Side-chain swaps in an antibody Fv modeled against a Planctomycetales HPr domain-containing protein

Target, the HPr domain-containing protein or one domain of it: METGNQPKATRAVEVKNPQGLHLRPGEAFARTASEFKSTIEVISGDRRVDGKSLLDIATLGASQGTQLEIEAHGPDAEVAVEVLAKIVETTSVDELTKEP

Starting Fv: VH: QVQLTESGPGLVAPSQSLSITCTVSGFSLTDYNVHWVRQPPGKGLEWLVVITEDGTPYYNSALKSRLSISKDNSKSQVFLKMNSLQTDDTAMYYCARLGLKVYWGQGTTLTVSS VL: DIELTQSPATLSVTPGDSVSLSCRASQSISLFLHWYQQKSHESPRLLIKYAKQLVSGIPSRFSGSGSGTDFTLSINSVETEDFGMYFCQQNYDVPWTFGGGTKLEIK

Co-folded model of the target and the binder:
């Protein structure tokens, strides 16, 4: 049942939020990621975590200045990486992209 | 189901203040931002302000000196106030949730006329 | 502020024609461009989000393309219900802005 031919998108980003991906920025990331059909992974060095899991994002511990890669596989992958990159690269929490 | 409903005075004299209320249902104001957008008759849409879930406002810079926004999370209400009304403030006023999913109210008409 | 310039201001067409509406941003906004339809006396209706994604329930004759600064809404074989106003809107940066609109009218 694996689908190896799903669209893939990747986006390299730098964490610009002063709080990093902790607390509110991390929650915003995981919640927003969960609205996409694509699978979402966040890569920091050797670590690869589920972008839809608040716990996984929190344990990544990405502080301001950290270089990350956002990887998505699925029908909405291109939009997903761009929306999620905006959250990571915003110098303040991007309240305007939050969803249920 | 998500709904937003605007209510306001309809007709206001120049130099007075507008006060309009957006009542929401189907979601919590502690979780989502609410926007105000206006549209003068026969013209385009103008974004006015957003109030974020934590209560922080971001205003259209051209109108900032005349606008204020607040909310009451427990009543599911957002309040827009505009001072020093002029006739060119005549418009349809919408509240909306404009995230990954988009929901608009039906709008409330404000006419500024003596 | 990010300005969105829509062209043409008016398109006069016959049902069955195919049309393209342009929206140009004053700076790059990536894919953060959305298309609305608005008919007389109605709230705006979202057609396309993030430049290219067709909203559920919108007919497949609508499509969007572009990224960065140049965006296009296409309607393949216009139907009578499609006449009205079309606006683009950006949510890349605050303040959010709308284009001035394109009126699609019957020839």
């Amino acid at each position: 049942m694996e689908t190896g031919n799903q669209p893939k998108a990747t986006r390299a980003v730098e964490v610009k939020n002063p709080q990093g991906l902790h607390l509110r920025p991390g929650e915003a990331f995981a919640r927003t990621a969960s609205e996409f059909k694509s699978t979402i992974e966040v890569i920091s060095g050797d670590r690869r975590v589920d972008g839809k899991s608040l716990l996984d994002i929190a344990t990544l511990g990405a502080s301001q200045g950290t270089q990350l890669e956002i990887e998505a596989h699925g029908p909405d992958a291109e939009v997903a990486v761009e929306v999620l990159a905006k959250i990571v690269e915003t110098t303040s929490v991007d309240e305007l992209t939050k969803e249920p | 189901q998500v709904q937003l409903t605007e209510s306001g005075p309809g007709l206001v004299a120049p130099s007075q203040s507008l006060s309009i209320t957006c009542t929401v249902s189907g979601f919590s104001l502690t979780d989502y931002n609410v926007h105000w957008v206006r549209q003068p008759p026969g013209k385009g849409l103008e974004w006015l302000v957003v109030i974020t879930e934590d209560g922080t406002p971001y205003y259209n810079s051209a109108l900032k000196s005349r606008l204020s926004i607040s909310k009451d999370n427990s009543k599911s209400q957002v309040f827009l106030k505009m001072n020093s009304l002029q006739t060119d403030d005549t418009a349809m006023y919408y509240c909306a949730r404009l995230g990954l999913k988009v929901y608009w109210g039906q709008g409330t008409t404000l006419t500024v006329s003596s | 502020d990010i300005e969105l310039t829509q062209s043409p201001a008016t398109l006069s067409v016959t049902p069955g024609d195919s049309v393209s509406l342009s929206c140009r941003a004053s700076q790059s906004i990536s894919l953060f461009l959305h298309w609305y339809q608005q008919k007389s006396h109605e709230s705006p209706r979202l057609l396309i989000k993030y430049a290219k994604q067709l909203v559920s329930g919108i007919p497949s004759r609508f499509s969007g393309s572009g990224s960065g600064t140049d965006f296009t809404l296409s309607i393949n074989s216009v139907e009578t219900e499609d006449f009205g106003m079309y606006f683009c809107q950006q949510n890349y940066d605050v303040p959010w802005t709308f284009g001035g609109g394109t009126k699609l009218e019957i020839k």

The site spanned helical target residues, including R24, E35 and the E78 to K86 stretch, and a loop around L96. Numbering is sequential along each chain; binder residues carry VH or VL, and unprefixed residues are the target's. All structures were computed, so every binding effect is a prediction, not a measurement. Each mutant was compared with the parent, the best design at that point, and only improvements were carried forward.

VL L31M replaced a leucine lying against E78. With this swap, predicted affinity fell sharply. No reliable binding pose emerged, so contacts could not explain the loss.

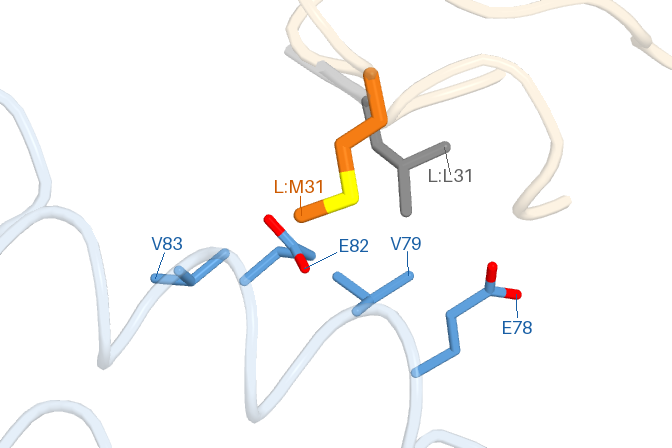
VL L31M overlaid on the parent's pose near E78, V79, E82 and V83, with the old side chain gray, the new orange and target residues blue. Only one of the repeated predictions is pictured each time, with dashes for its possible hydrogen bonds; only those that persist from model to model count as bonds in the text.

VL Q53Y replaced a glutamine resting on V79. Against this mutant, the parent held a large advantage in predicted binding. The mutant could not be placed with confidence; the ring may have been too bulky.

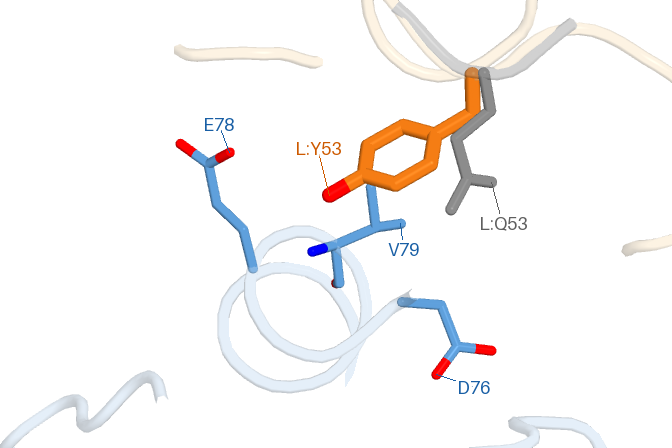
VL Q53Y overlaid on the parent's pose near D76, E78 and V79.

VL Y92R changed a tyrosine that lay against K86 and hydrogen-bonded to it through the backbone. Under this swap, modeled affinity hardly moved. Arginine only grazed K86 and VL S30 lost its bond to E82, but a new backbone bond from VL N91 to K86 may have compensated.

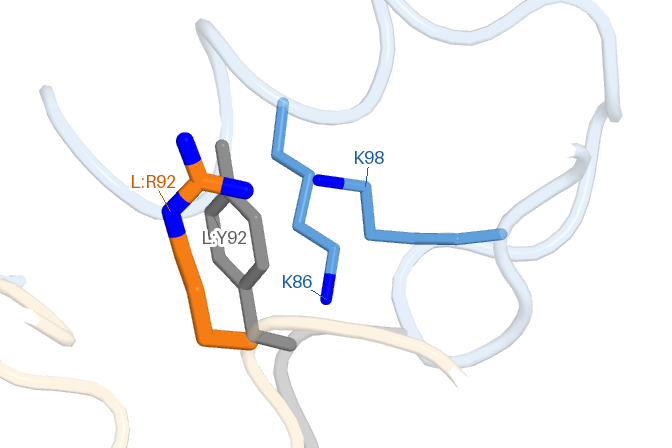
VL Y92R with K86 and K98.

VL Y50T removed a ring covering V79 and V83. The computed comparison with the parent read as equivalent. Threonine made no lasting contact, but the Fv adopted a different pose, possibly masking the ring's loss.

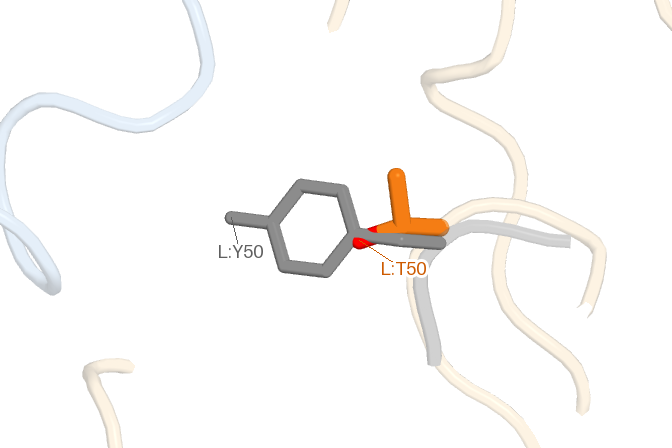
VL Y50T, with the parent overlaid on the new pose and no target residue near enough to draw.

VH N33D/VL W96Y altered residues touching E95 and L96, respectively. Predicted binding after these swaps improved, and the mutant became the parent. Neither new residue held a steady contact, but in the shifted pose VH K101 formed a salt bridge with E35 and VL L31 reached V79. The benefit may have been indirect, and neither swap could be credited alone.

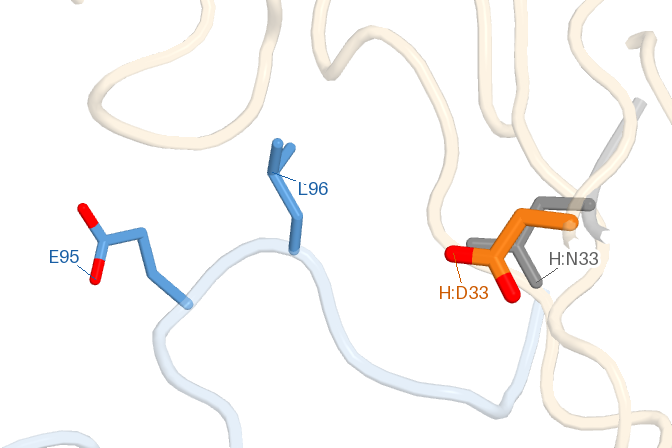
VH N33D with E95 and L96.

VL L31P replaced the leucine now touching E78 and V79. This modification lowered predicted affinity. Proline met E82 instead, and VL K52 lost its salt bridge to E78, suggesting that the rigid residue repositioned the light chain on the helix.

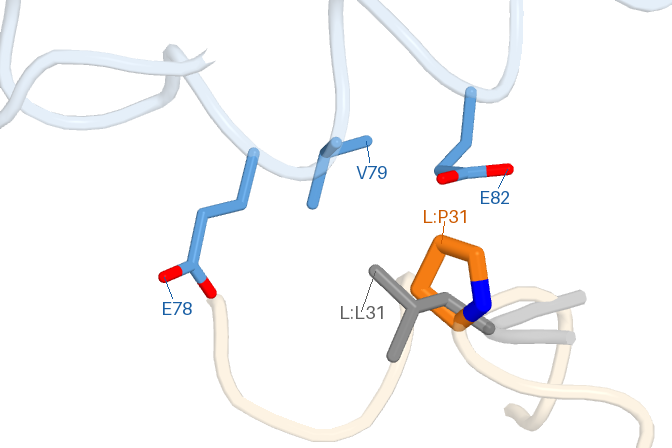
VL L31P with E78, V79 and E82.

VH L100H changed a leucine nestled among T32, E35, F36 and V83. In modeled binding, the advantage went to the parent. Histidine kept only E35, probably because its polar ring suited the hydrophobic F36 and V83 poorly.

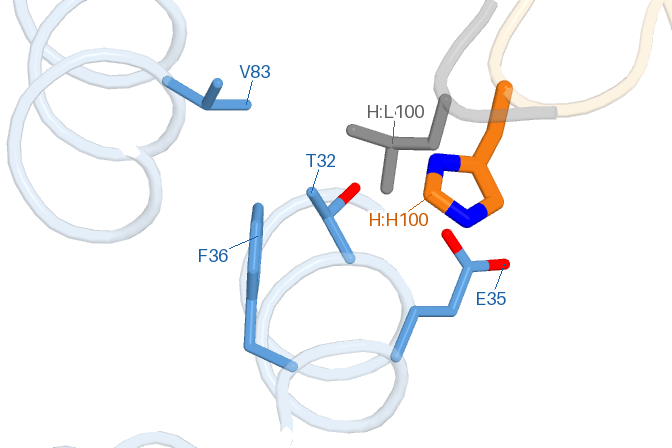
VH L100H with T32, E35, F36 and V83.

VL Q53L exchanged the glutamine on V79. Under this swap, predicted affinity moved upward, and the mutant became the parent. Leucine kept V79 and added D76. A nonpolar side chain of moderate size plausibly matched the valine better than polar glutamine or bulky tyrosine.

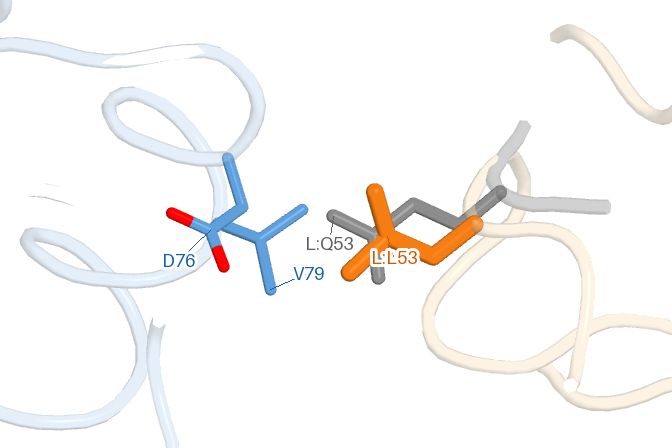
VL Q53L with D76 and V79.

VL Y92S/Y96N replaced two tyrosines, the first lying along K86 and the second lacking a stable contact. Relative to the parent, the computed result was worse. Serine kept the backbone bond to K86 but lost the packing, asparagine stayed unengaged, and VL F32 left E82. Reduced packing was a possible cause, though the swaps were not separated.

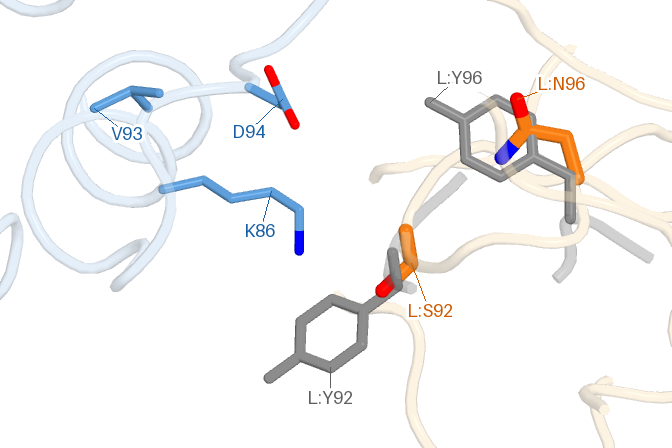
VL Y92S/Y96N with K86, V93 and D94.

VH D54H/VL Y50L changed an aspartate grazing R24 and the tyrosine over V79 and V83. Predicted binding afterward was greatly reduced. Histidine hydrogen-bonded to R24 and touched T97, while leucine kept both valines and added F36. However, VL L31 lost E78 and VL F32 lost E82, which may have outweighed those gains.

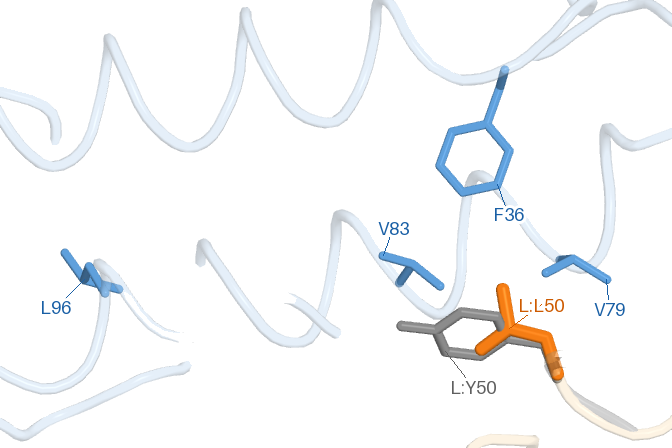
VL Y50L with F36, V79, V83 and L96.

VL Y50I replaced the same tyrosine on V79 and V83. Through this swap alone, modeled affinity fell steeply. Isoleucine retained both valines, and the loss of contact between VL L53 and D76 hardly explained so large a drop. This pose may have depended on the flat ring, since the tolerated threonine had come with a different pose.

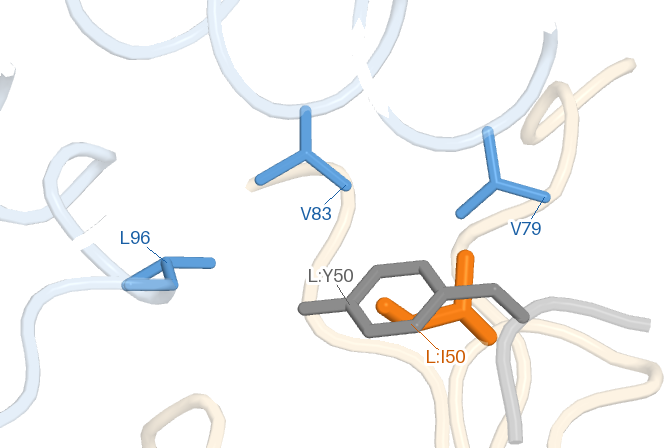
VL Y50I with V79, V83 and L96.

VH L98P/VL S30N altered a leucine with no persistent target contact and a serine brushing E82. Between mutant and parent, predicted binding favored the parent. Proline skimmed E99 and P100, asparagine hydrogen-bonded to E82, and the VH L100 backbone bonded to E35. These additions apparently did not repay the packing lost by VH L100 on T32, VL L31 on E78 and VL F32 on E82.

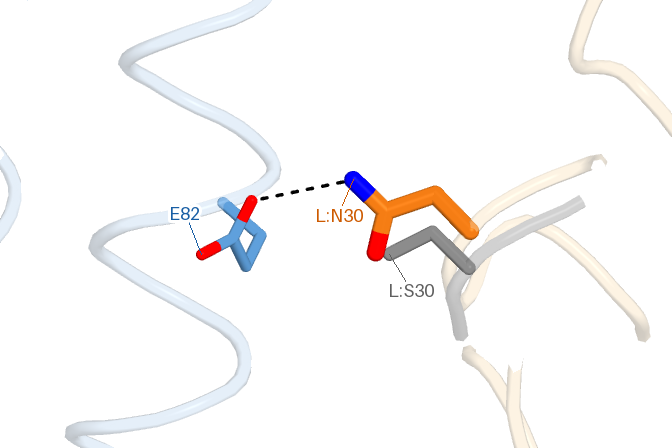
VL S30N with E82.

VH D33M removed an aspartate close to the like-charged D94. Under this swap, expected affinity stayed about level. Methionine lay against E99 while VH E53 lost its salt bridge to R24, so gains and losses may have canceled.

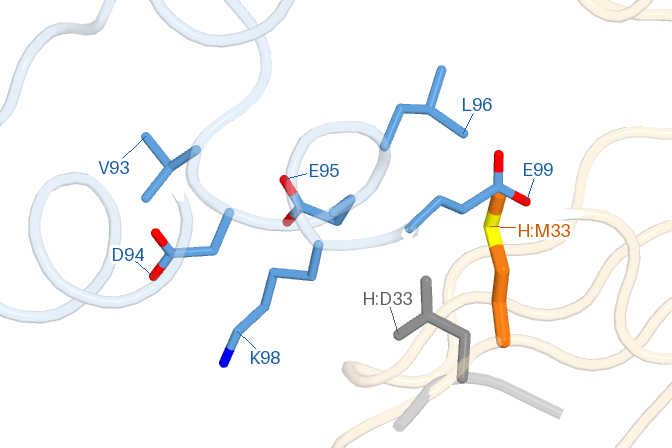
VH D33M with the target loop, including D94, E95 and E99.

VH L98I changed only the leucine that lacked a steady target contact. The computed comparison came out worse than the parent. Isoleucine made no such contact either, yet the pose shifted. Contacts did not explain the loss; branching nearer the backbone may have reshaped CDR-H3.

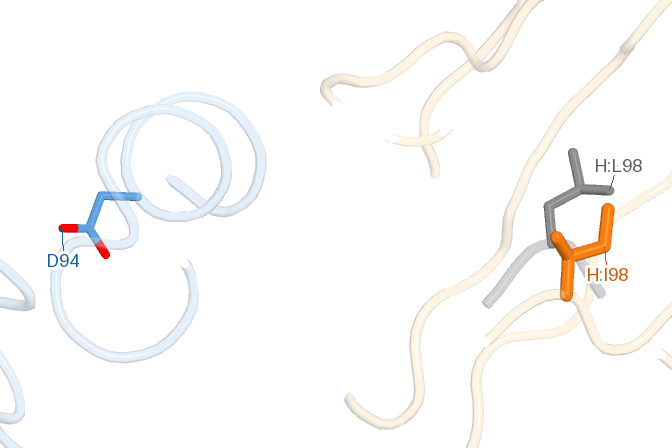
VH L98I with D94.

VH V50I/E53F replaced an unengaged valine and the glutamate paired with R24. Binding after these swaps was predicted to weaken. Isoleucine remained unengaged, phenylalanine rested against R24, and VL V94 gained L96. Losing the charge pair may have contributed, although VH D33M had lost it without a net penalty.

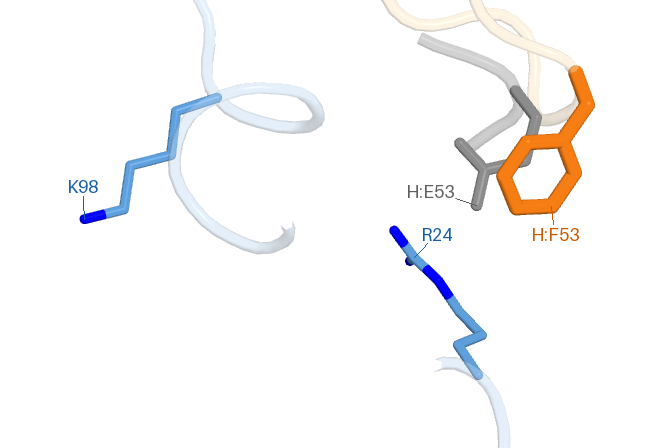
VH E53F with R24 and K98.

VH L98V/VL F32Y changed the noncontacting leucine and a phenylalanine touching E82, V83, K86 and L96. With this pair, modeled affinity fell. Valine made no lasting contact, while tyrosine hydrogen-bonded to the V83 backbone but gave up E82 and L96. VH E53 left R24 and approached the like-charged E27, VL L31 lost E78 and VL Y50 lost V79, probably outweighing new contacts elsewhere.

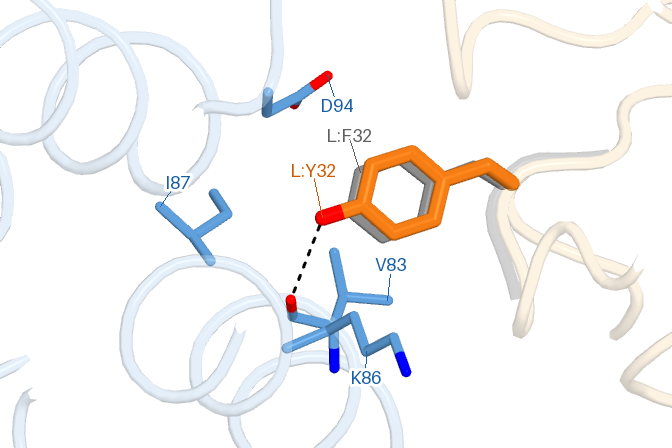
VL F32Y, with the parent overlaid on the new pose, near V83, K86, I87 and D94.

VH T52Y enlarged a threonine lying against K98. Mutant and parent roughly tied in predicted binding. Tyrosine found no stable partner, suggesting that the K98 contact contributed little.

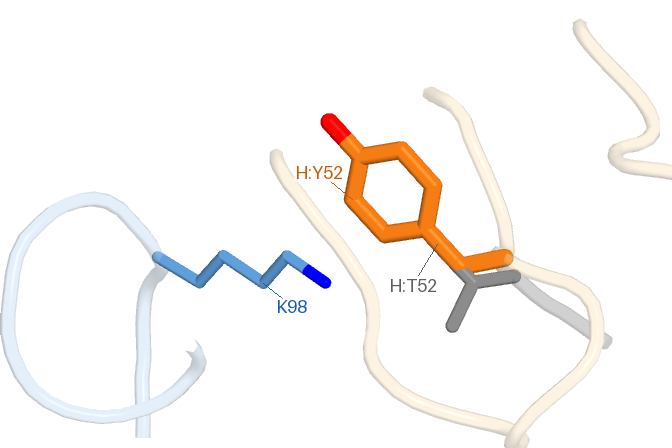
VH T52Y with K98.

VL F32Y alone added a hydroxyl to the ring among E82, V83, K86 and L96. Under this swap, predicted affinity moved far downward. Tyrosine bonded to the E82 backbone but lost V83 and L96, and VL Y92 no longer packed against K86, although VH Y58 reached L96. Both mutants carrying this swap suggested that accommodating the hydroxyl cost hydrophobic packing.

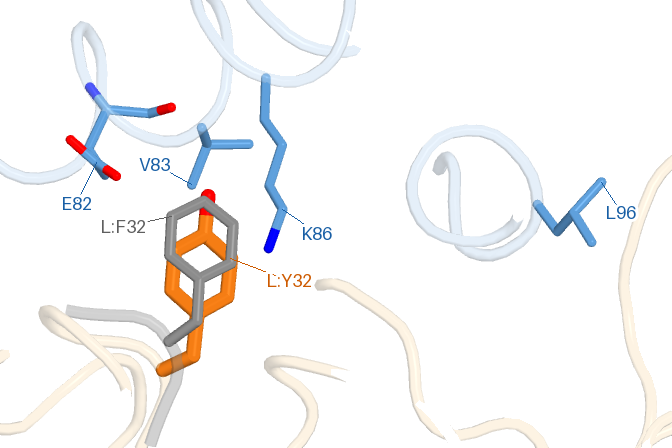
VL F32Y with E82, V83, K86 and L96.

The best design carried VH N33D and VL Q53L/W96Y. It was predicted to bind far better than the starting Fv, with moderate confidence in its modeled interface.

Final Fv: VH: QVQLTESGPGLVAPSQSLSITCTVSGFSLTDYDVHWVRQPPGKGLEWLVVITEDGTPYYNSALKSRLSISKDNSKSQVFLKMNSLQTDDTAMYYCARLGLKVYWGQGTTLTVSS VL: DIELTQSPATLSVTPGDSVSLSCRASQSISLFLHWYQQKSHESPRLLIKYAKLLVSGIPSRFSGSGSGTDFTLSINSVETEDFGMYFCQQNYDVPYTFGGGTKLEIK

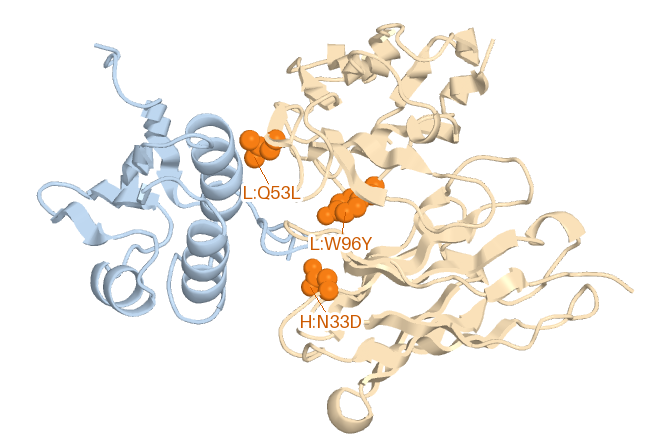
The final complex, with the target pale blue, the binder pale orange and side chains differing from the start as orange spheres.

Overall, the predictions favored close, largely nonpolar packing on the target helix around V79 and V83: leucine at VL 31 and VL 53, phenylalanine at VL 32 and, in the final pose, tyrosine at VL 50. They also favored leucine at VH 100, against T32 and E35. Salt bridges from VH K101 to E35, VL K52 to E78 and VH E53 to R24 flanked this packing, and VL Y92 held K86, though arginine was tolerated there. VH 33 and VH 52 each accepted a larger side chain without benefit. The predictions disfavored methionine or proline at VL 31, tyrosine at VL 32 or VL 53, isoleucine at VL 50, histidine at VH 100 and replacement of VH L98, as well as new hydrogen bonds gained at the expense of packing on the helix.